Fitting a Helical Binder to a Mixed Strand-and-Loop Surface

The target here is a fibronectin type-III domain-containing protein from Bacteroidota, and the binder is a helical minibinder of 92 residues. Fibronectin type-III domains are built from beta strands, and this site combines strands with the loops beside them. That poses a mixed chemical problem. Tyrosines, valines and a methionine offer greasy surface, while threonines, glutamines, asparagines and exposed backbone want hydrogen bonds, and a lysine and glutamates add charge. A good binder has to satisfy all of these at once.

Nothing below was measured in a laboratory: the structures are computed, and each effect was called from a structure prediction model's own scoring of the interface. "The parent" always means the best design so far, and every variant is compared with it.

Target sequence: MTKDNFFRIVQRLSAIGRRTILPVIFIAFASLPFACDDDYVLMPKLETLKASDADITSNSALLKGRIIWTGNQKILEYGIELSKNTLFNPSDTNSIKHSPDTGIYAIPFTGLEPGTQYYFKAYVLINTAQVYSQNVEKFTTKSN
Starting binder, the first parent: QDEQDRFIIETILTMSSVQAEIVRRAIERVQRRGSRRERRRGFNMLYQLAYLLRQRRQTRSPQSRERLREWIRRNMSEFMSPEEIEEFLAQL

Predicted starting complex, target first:
Amino acid sequence: MTKDNFFRIVQRLSAIGRRTILPVIFIAFASLPFACDDDYVLMPKLETLKASDADITSNSALLKGRIIWTGNQKILEYGIELSKNTLFNPSDTNSIKHSPDTGIYAIPFTGLEPGTQYYFKAYVLINTAQVYSQNVEKFTTKSN
Amino acid sequence: QDEQDRFIIETILTMSSVQAEIVRRAIERVQRRGSRRERRRGFNMLYQLAYLLRQRRQTRSPQSRERLREWIRRNMSEFMSPEEIEEFLAQL
């Protein structure tokens, strides 16, 4: 961010009555320490893989995620979040705790409703927070 | 560096005024740390907060919300008072 762009952002904050934010934002940019790349947080990148028809039954699915790049954060769990709706509310999760050898991990779900469309996305657990893939995938369970 | 600074600023612009003021005070506390290493650690925590807040906006998952609330309680206690944390969470 150039200093001119930062100044314009600060002016907009002042115009909307956020005056107490202005000095801190300016000081933060002016006072940030120099550090090597190894000191910065690098968040992981992952993707949700398309469901394979061979992995879907009337009441179960084996769903997969892929770690594109691990970054430098300790990943505690490799998981999938599943839901009948695109808002993921409500949703269900399942995960494994060991890193995948190939970067691809597979997560089983059972007790699913037949002939039903589901949405899913990959996530990892860093500390206690879920970090998601950008993409969502879907499948439909087979009919009975 | 510049991308992470911009990311933090852009995220602050989308917070409630209550949350933004709490983060402003947290930034000041980070900047007052005596060592370069401690200031870097504090900045990294603020960047992670911003990152997780942005990801939260992409889903209404109740579990994701509760895990983010736990992450904030656990990881922001060094830079926010208990009262600031609860007030931040009330806006979440």
């Amino acid at each position: 961010m150039t200093k001119d762009n930062f100044f314009r952002i600060v002016q907009r904050l002042s115009a909307i009555g956020r005056r107490t934010i202005l000095p801190v934002i300016f000081i933060a940019f002016a006072s940030l320490p120099f550090a090597c790349d190894d000191d910065y947080v690098l968040m992981p990148k992952l993707e949700t893989l398309k469901a394979s028809d061979a992995d879907i039954t009337s009441n179960s699915a084996l769903l997969k995620g892929r770690i594109i790049w691990t970054g430098n954060q300790k990943i505690l769990e490799y998981g999938i979040e599943l839901s009948k709706n695109t808002l993921f509310n409500p949703s269900d999760t399942n995960s494994i705790k060991h890193s995948p050898d190939t970067g691809i991990y597979a997560i089983p779900f059972t007790g699913l409703e037949p002939g039903t469309q589901y949405y899913f996305k990959a996530y990892v657990l860093i500390n206690t927070a879920q970090v998601y893939s950008q993409n969502v995938e879907k499948f439909t369970t087979k009919s009975n | 560096q510049d991308e992470q600074d911009r990311f933090i600023i852009e995220t602050i612009l989308t917070m409630s005024s209550v949350q933004a003021e709490i983060v402003r005070r947290a930034i000041e506390r980070v900047q007052r740390r005596g060592s370069r290493r401690e200031r870097r650690r504090g900045f990294n925590m603020l960047y992670q907060l911003a990152y997780l807040l942005r990801q939260r906006r992409q889903t209404r998952s109740p579990q994701s919300r509760e895990r983010l609330r736990e992450w904030i309680r656990r990881n922001m206690s060094e830079f926010m008072s208990p009262e600031e944390i609860e007030e931040f969470l009330a806006q979440l």

What happens to affinity for the target when the binder takes leucine in place of Ile27, tryptophan in place of Tyr47 and aspartate in place of Thr59? Predicted affinity falls, by a large margin. In the parent, Tyr47 on helix 3 packs against the target's Val41, and Thr59, in the loop before helix 4, hydrogen-bonds to the target's Lys121. Ile27 makes only slight contact. The model finds no reliable placement for the variant, so the contacts cannot say which edit is to blame. The parent stays.

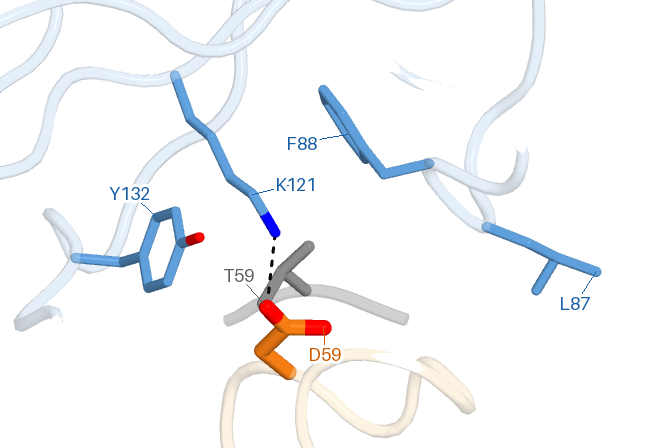
Close-up of aspartate in place of Thr59, with the old side chain gray, the new one orange and target residues Leu87, Phe88, Lys121 and Tyr132 blue. The close-ups each come from a single predicted structure, whose polar contacts are dashed; the discussion ignores those that don't recur across predictions.

Does threonine in place of Asn75 sacrifice binding strength? Yes, a great deal of it is predicted to be lost. Asn75 sits on helix 4 and hydrogen-bonds to the target's Asn127. Threonine is shorter and lacks the amide group, which probably costs that bond, though the variant has no trustworthy pose to confirm it. Asn75 is kept.

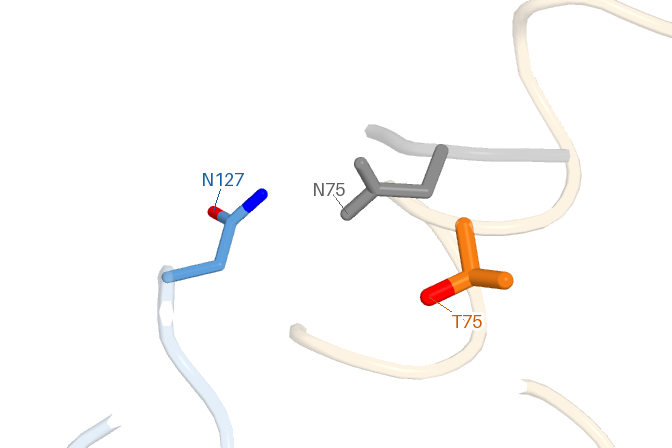
Close-up of threonine in place of Asn75, the variant laid onto the earlier design's pose, with target residue Asn127.

Should isoleucine in place of Trp71 be considered a gain-of-binding variant? No, it is predicted to lose binding heavily. Trp71, on helix 4, packs on the target's Asn127 and Ala129, and its backbone hydrogen-bonds to Thr128. Isoleucine is greasy but smaller and not aromatic, so it likely covers this patch less well. The parent keeps its tryptophan.

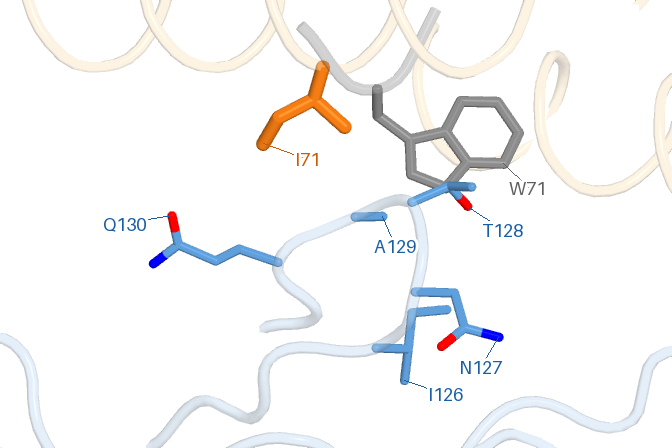
Close-up of isoleucine in place of Trp71, with target residues Ile126, Asn127, Thr128, Ala129 and Gln130.

How would glycine in place of Asn44, tyrosine in place of Arg60 and isoleucine in place of Trp71 together change the binder's engagement with the target? They are predicted to weaken it severely. Asn44 hydrogen-bonds to the backbone of the target's Asp39 and packs on Tyr40 and Val41, while Arg60 packs on Leu87 and pairs with it backbone to backbone. Isoleucine at 71 is already as damaging on its own, so this variant says little about the other two edits. The parent is unchanged.

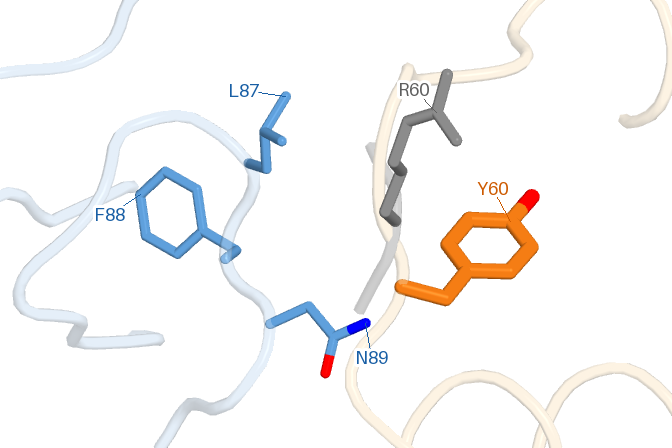
Close-up of tyrosine in place of Arg60, the variant laid onto the earlier design's pose, with target residues Leu87, Phe88 and Asn89.

Do alanine in place of Ile12, aspartate in place of Asn44 and leucine in place of Gln63 leave the binder binding the target better or worse than the parent? Much worse, by prediction. Here the model does give a pose, though a shifted one. Asp44 now bonds to the backbone of the target's Val41 and loses Asp39 and Tyr40; a negative side chain probably sits poorly near Asp39. Leu63 cannot make the hydrogen bond that Gln63 gave Thr93. Ile12 had no steady contact to lose. The edits came together, so the blame stays shared, and none is kept.

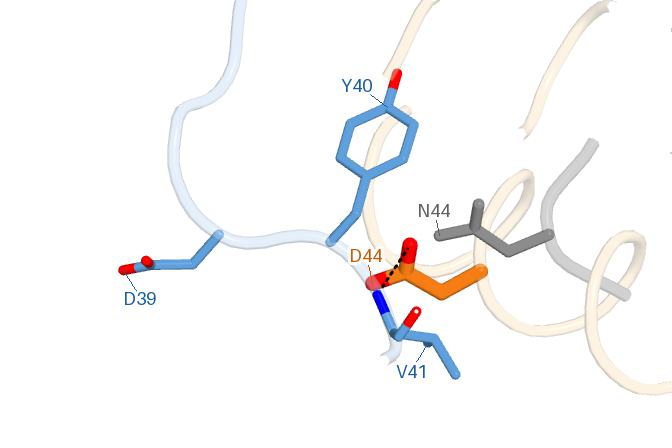
Close-up of aspartate in place of Asn44, with target residues Asp39, Tyr40 and Val41.

Predict the outcome of alanine in place of Asp2, isoleucine in place of Ala20 and glutamate in place of Gln55 on complex formation with the target. Complex formation is predicted to be strongly disfavoured. Only Gln55, on helix 3, has steady contacts in the parent: it packs on the target's Val131 and hydrogen-bonds to the backbone of Tyr132. Glutamate brings a negative charge and loses the amide, a plausible but unproven cause, since the variant has no dependable pose. The parent stands.

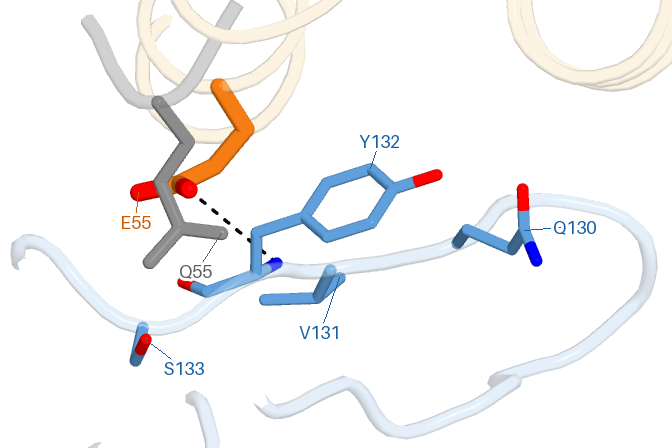
Close-up of glutamate in place of Gln55, with target residues Gln130, Val131, Tyr132 and Ser133.

What happens to affinity when glutamine replaces Ser17, methionine replaces Tyr51 and threonine replaces Asn75? Predicted affinity falls sharply. Tyr51 packs on the target's Met43, and Ser17 hardly meets the target at all. Threonine at 75 does comparable harm alone, so methionine at 51 cannot be judged from this result. Nothing is carried forward.

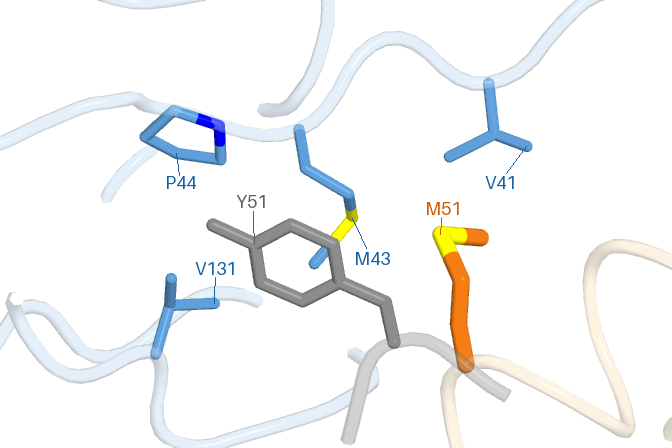
Close-up of methionine in place of Tyr51, with target residues Val41, Met43, Pro44 and Val131.

Does arginine in place of Trp71 sacrifice binding strength? Yes, a large share of it, according to the model. The tryptophan's flat, greasy ring is exchanged for a flexible, charged chain, which probably suits packing on the target's Asn127 and Ala129 poorly. Again no firm pose emerges, and Trp71 remains.

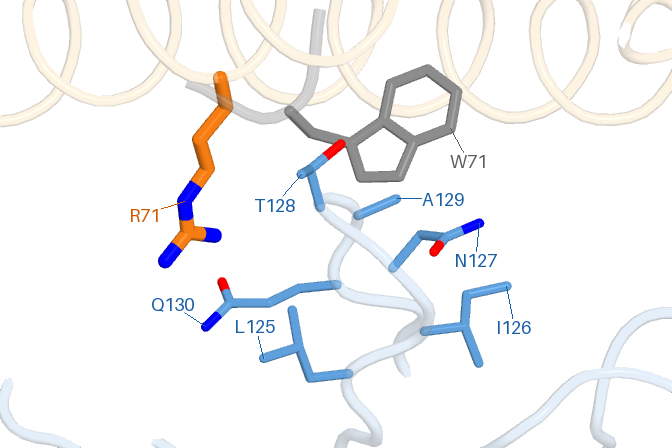
Close-up of arginine in place of Trp71, with target residues Leu125, Ile126, Asn127, Thr128, Ala129 and Gln130.

Should methionine in place of Arg67 be considered a gain-of-binding variant? No, the prediction is a heavy loss. Arg67, on helix 4, packs on the target's Leu125, Thr128 and Gln130, hydrogen-bonds to Gln130, and bonds to Thr128 through its backbone. Met67 keeps only the packing on Thr128 and Gln130. With no polar group at its tip, methionine cannot replace the bond to Gln130, which likely contributes to the loss. The pose also shifts, and the parent keeps Arg67.

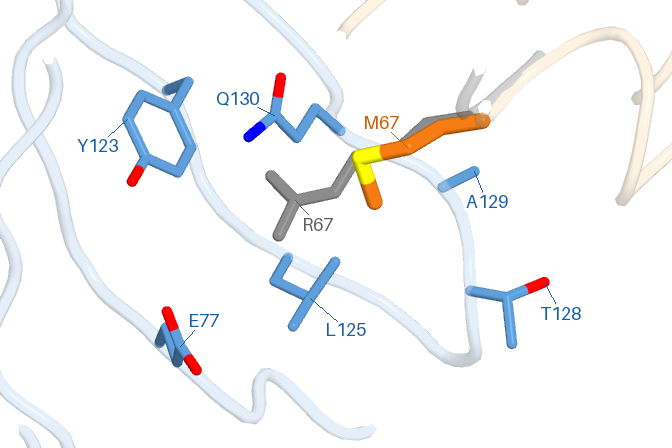
Close-up of methionine in place of Arg67, with target residues Glu77, Tyr123, Leu125, Thr128, Ala129 and Gln130.

How would phenylalanine in place of Trp71 change the binder's engagement with the target? It is predicted to strengthen it. Phe71 keeps the packing on the target's Asn127 and Ala129 and the backbone bond to Thr128. Nearby, Gln55 gives up packing on Val131 and gains a hydrogen bond to the backbone of Gln130. A smaller ring may simply fit better here, while still being aromatic. Phe71 is carried forward into the new parent.

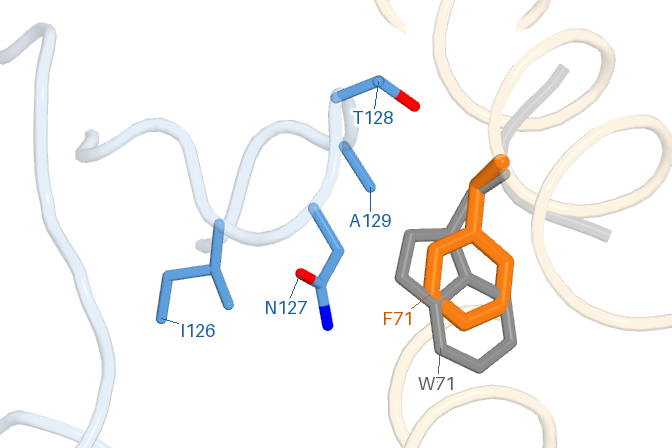
Close-up of phenylalanine in place of Trp71, with target residues Ile126, Asn127, Thr128 and Ala129.

Do arginine in place of Leu13, glutamate in place of Gln63 and tryptophan in place of Phe71 leave the binder better or worse than the parent? Far worse, by prediction. Leu13 loses its packing on the target's Leu13 and Ile16, Glu63 loses the hydrogen bond to Thr93, and Trp71 touches its old neighbors only lightly. Restoring tryptophan should cost something, but the other edits may well add to so large a drop. The parent keeps Phe71.

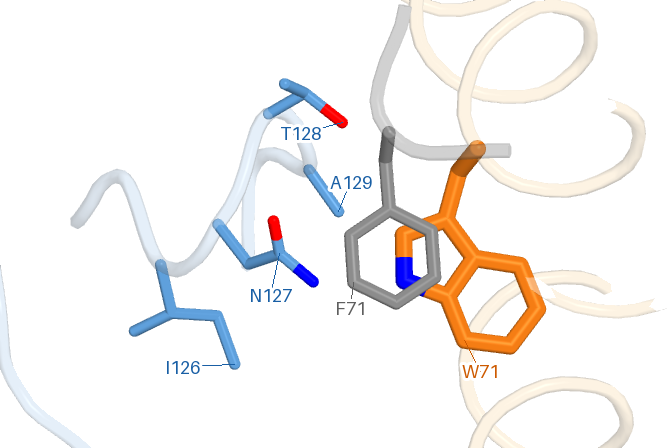
Close-up of tryptophan in place of Phe71, with target residues Ile126, Asn127, Thr128 and Ala129.

Predict the outcome of glutamate in place of Gln31 on complex formation. It is predicted to be left about as it was. On helix 2, Gln31 hydrogen-bonds to the backbone of the target's Ile27; Glu31 packs on Ser31 instead, and the backbone of Gln1 gains a bond to Tyr40. These changes may offset one another. With no clear gain, the parent stays.

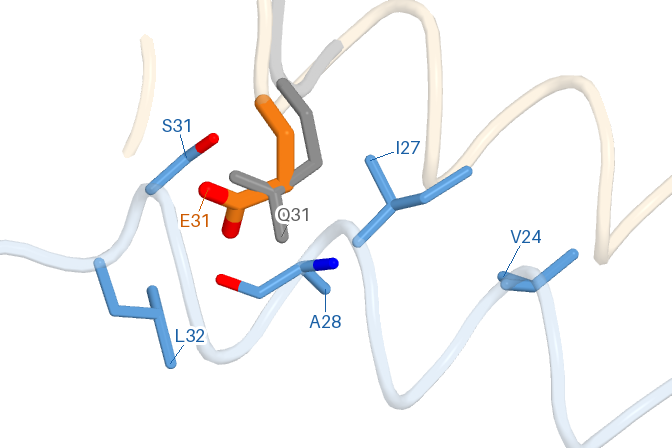
Close-up of glutamate in place of Gln31, with target residues Val24, Ile27, Ala28, Ser31 and Leu32.

What happens to affinity when asparagine replaces Arg6, methionine replaces Arg24 and asparagine replaces Gln31? Predicted affinity falls steeply. All three positions lose their contacts: Arg6 with the target's Met1 and Ile9, Arg24 with Val24, and Gln31 with the backbone of Ile27. The pose shifts too, and Gln55 loses its bond to the backbone of Gln130. No single edit can be singled out, and none is adopted.

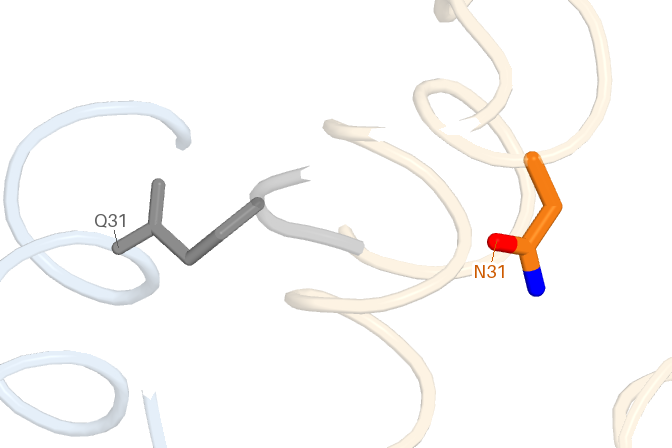
Close-up of asparagine in place of Gln31, the old binder laid onto the new pose, with no target residue close enough to be drawn.

Do proline in place of Glu3, glutamate in place of Asp5 and arginine in place of Glu28 sacrifice binding strength? No, strength is predicted to improve. Yet none of the new side chains holds a steady contact, and Asp5's packing on the target's Leu32 disappears. The unchanged Asp2 gains a hydrogen bond to Tyr40, while Gln1 stops packing there. The contacts do not clearly explain the gain, and it belongs to the set. All three edits join Phe71 in the new parent.

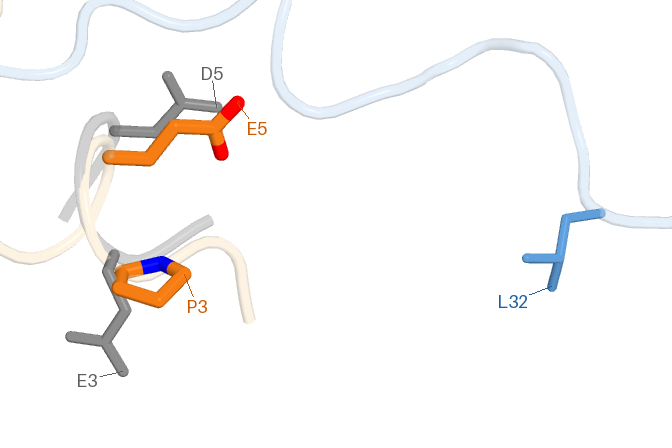
Close-up of glutamate in place of Asp5 and proline in place of Glu3, with target residue Leu32.

Should isoleucine in place of Gln48, leucine in place of Phe71 and aspartate in place of Asn75 be considered a gain-of-binding variant? No, a large loss is predicted. Gln48 packs on the target's Val41 and hydrogen-bonds to Gln73, Phe71 covers Asn127 and Ala129, and Asn75 now only grazes Asn127. Losing the aromatic ring at 71 is a likely contributor, but without a settled pose the shares stay unknown. The parent holds.

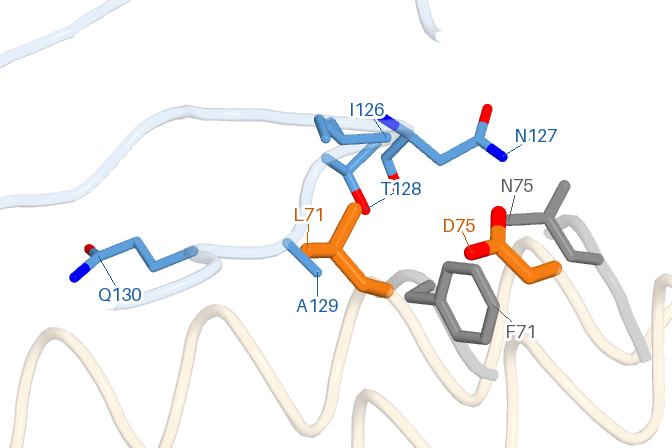
Close-up of leucine in place of Phe71 and aspartate in place of Asn75, the variant laid onto the earlier design's pose, with target residues Ile126, Asn127, Thr128, Ala129 and Gln130.

How would arginine in place of Gln31, leucine in place of Gln48 and leucine in place of Arg74 change engagement with the target? They are predicted to leave it about unchanged. Leu48 gives up the bond to the target's Gln73 but packs on Met43 as well as Val41, a reasonable greasy exchange. Leu74 meets Thr128 more lightly than Arg74 did. The parent is retained.

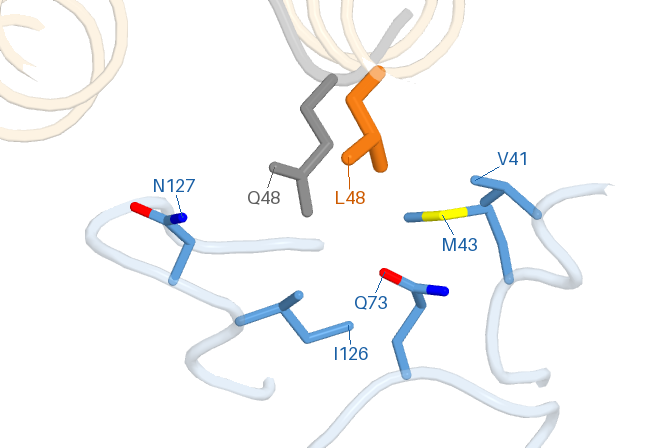
Close-up of leucine in place of Gln48, with target residues Val41, Met43, Gln73, Ile126 and Asn127.

Does arginine in place of Pro62 leave the binder better or worse than the parent? Worse, the model predicts, by a plain margin. Pro62 opens helix 4 and packs on the target's Asn89. Arg62 finds no steady partner, the pose shifts, and neighboring Ser61 loses its hydrogen bond to Ser91. The long, charged side chain evidently does not replace the proline's compact contact in the model. Pro62 stays.

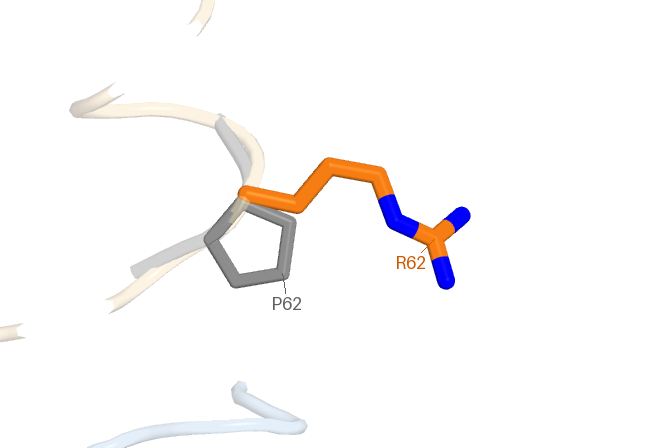
Close-up of arginine in place of Pro62, the old binder laid onto the new pose, with no target residue close enough to be drawn.

Predict the outcome of leucine in place of Arg60 on complex formation. It is predicted to be strongly disfavoured. Arg60 packs on the target's Leu87 and pairs with it through the backbone; in the variant both contacts vanish and the binder sits differently. Leucine has neither arginine's length nor its charge, which may be why the loop loses its place. Arg60 is kept.

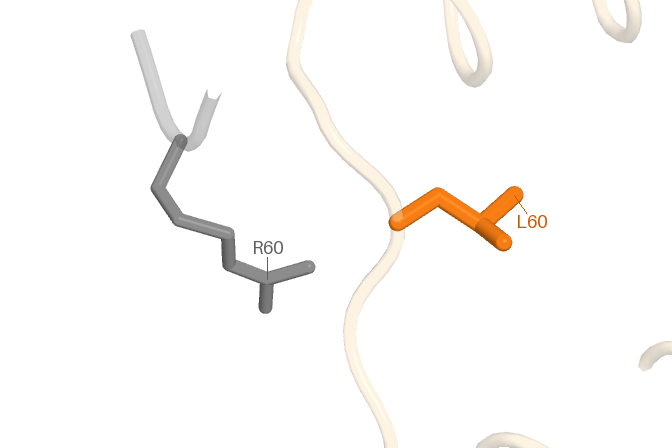
Close-up of leucine in place of Arg60, the old binder laid onto the new pose, with no target residue close enough to be drawn.

What happens to affinity when proline replaces Ser17, leucine replaces Gln48 and alanine replaces Ser77? Predicted affinity holds steady. Leu48 again trades the bond to the target's Gln73 for packing on Met43, while positions 17 and 77 have no steady contact before or after. Elsewhere, Arg67 loses its salt bridge with Glu77, and Thr59 gains a bond to the backbone of Leu87. Gains and losses seem to balance, and the parent remains.

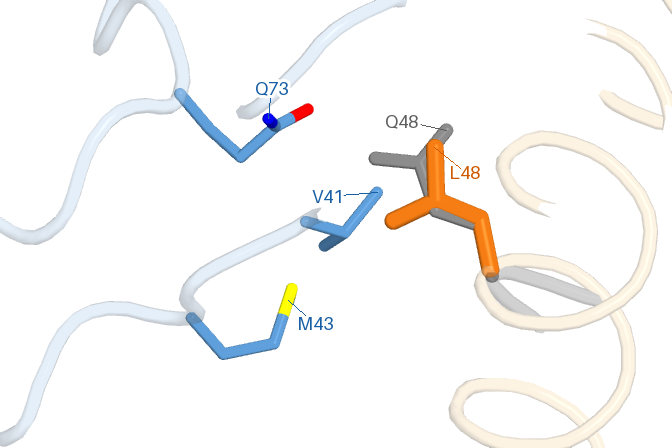
Close-up of leucine in place of Gln48, the old binder laid onto the new pose, with target residues Val41, Met43 and Gln73.

The best design overall is therefore the starting binder with Pro3, Glu5, Arg28 and Phe71. It is predicted to bind far better than the start, with a confidently modelled interface.

Final binder: QDPQERFIIETILTMSSVQAEIVRRAIRRVQRRGSRRERRRGFNMLYQLAYLLRQRRQTRSPQSRERLREFIRRNMSEFMSPEEIEEFLAQL

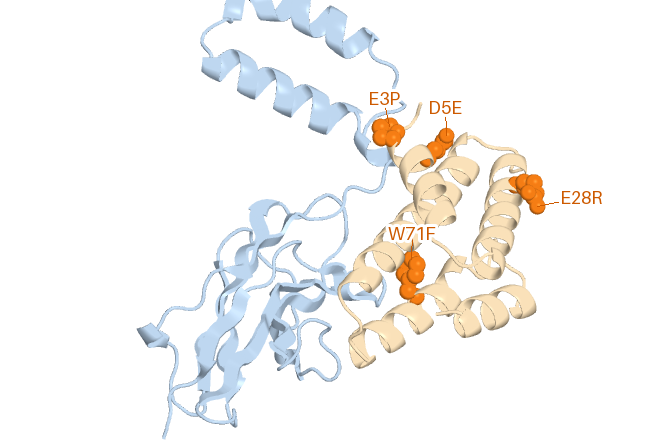
The whole final complex, target pale blue and binder pale orange, with the side chains that differ from the start as orange spheres.

What does this target want from a binder? The predictions favor an aromatic side chain at 71, against the target's Asn127 and Ala129. Phenylalanine does better than tryptophan, isoleucine and arginine each fail alone, and leucine fails in company. They also favor Arg67, for its polar and charged reach to Gln130 and Glu77, Arg60 beside Leu87, and compact Pro62 against Asn89. Asn75 is worth keeping even where its contact looks slight, since threonine alone is costly.

Other advice is softer. Asn44, Gln55 and Gln63 supply hydrogen bonds to Asp39, to the strand backbone and to Thr93, and every change tried there sits in a losing set, so keeping their amides is the cautious choice. Position 48 looks more forgiving: leucine appears in two neutral sets, whereas isoleucine appears only in a losing one. At 31, glutamate is neutral alone. Above all, avoid giving up the ring at 71 or the arginines at 60 and 67 for plain greasy side chains.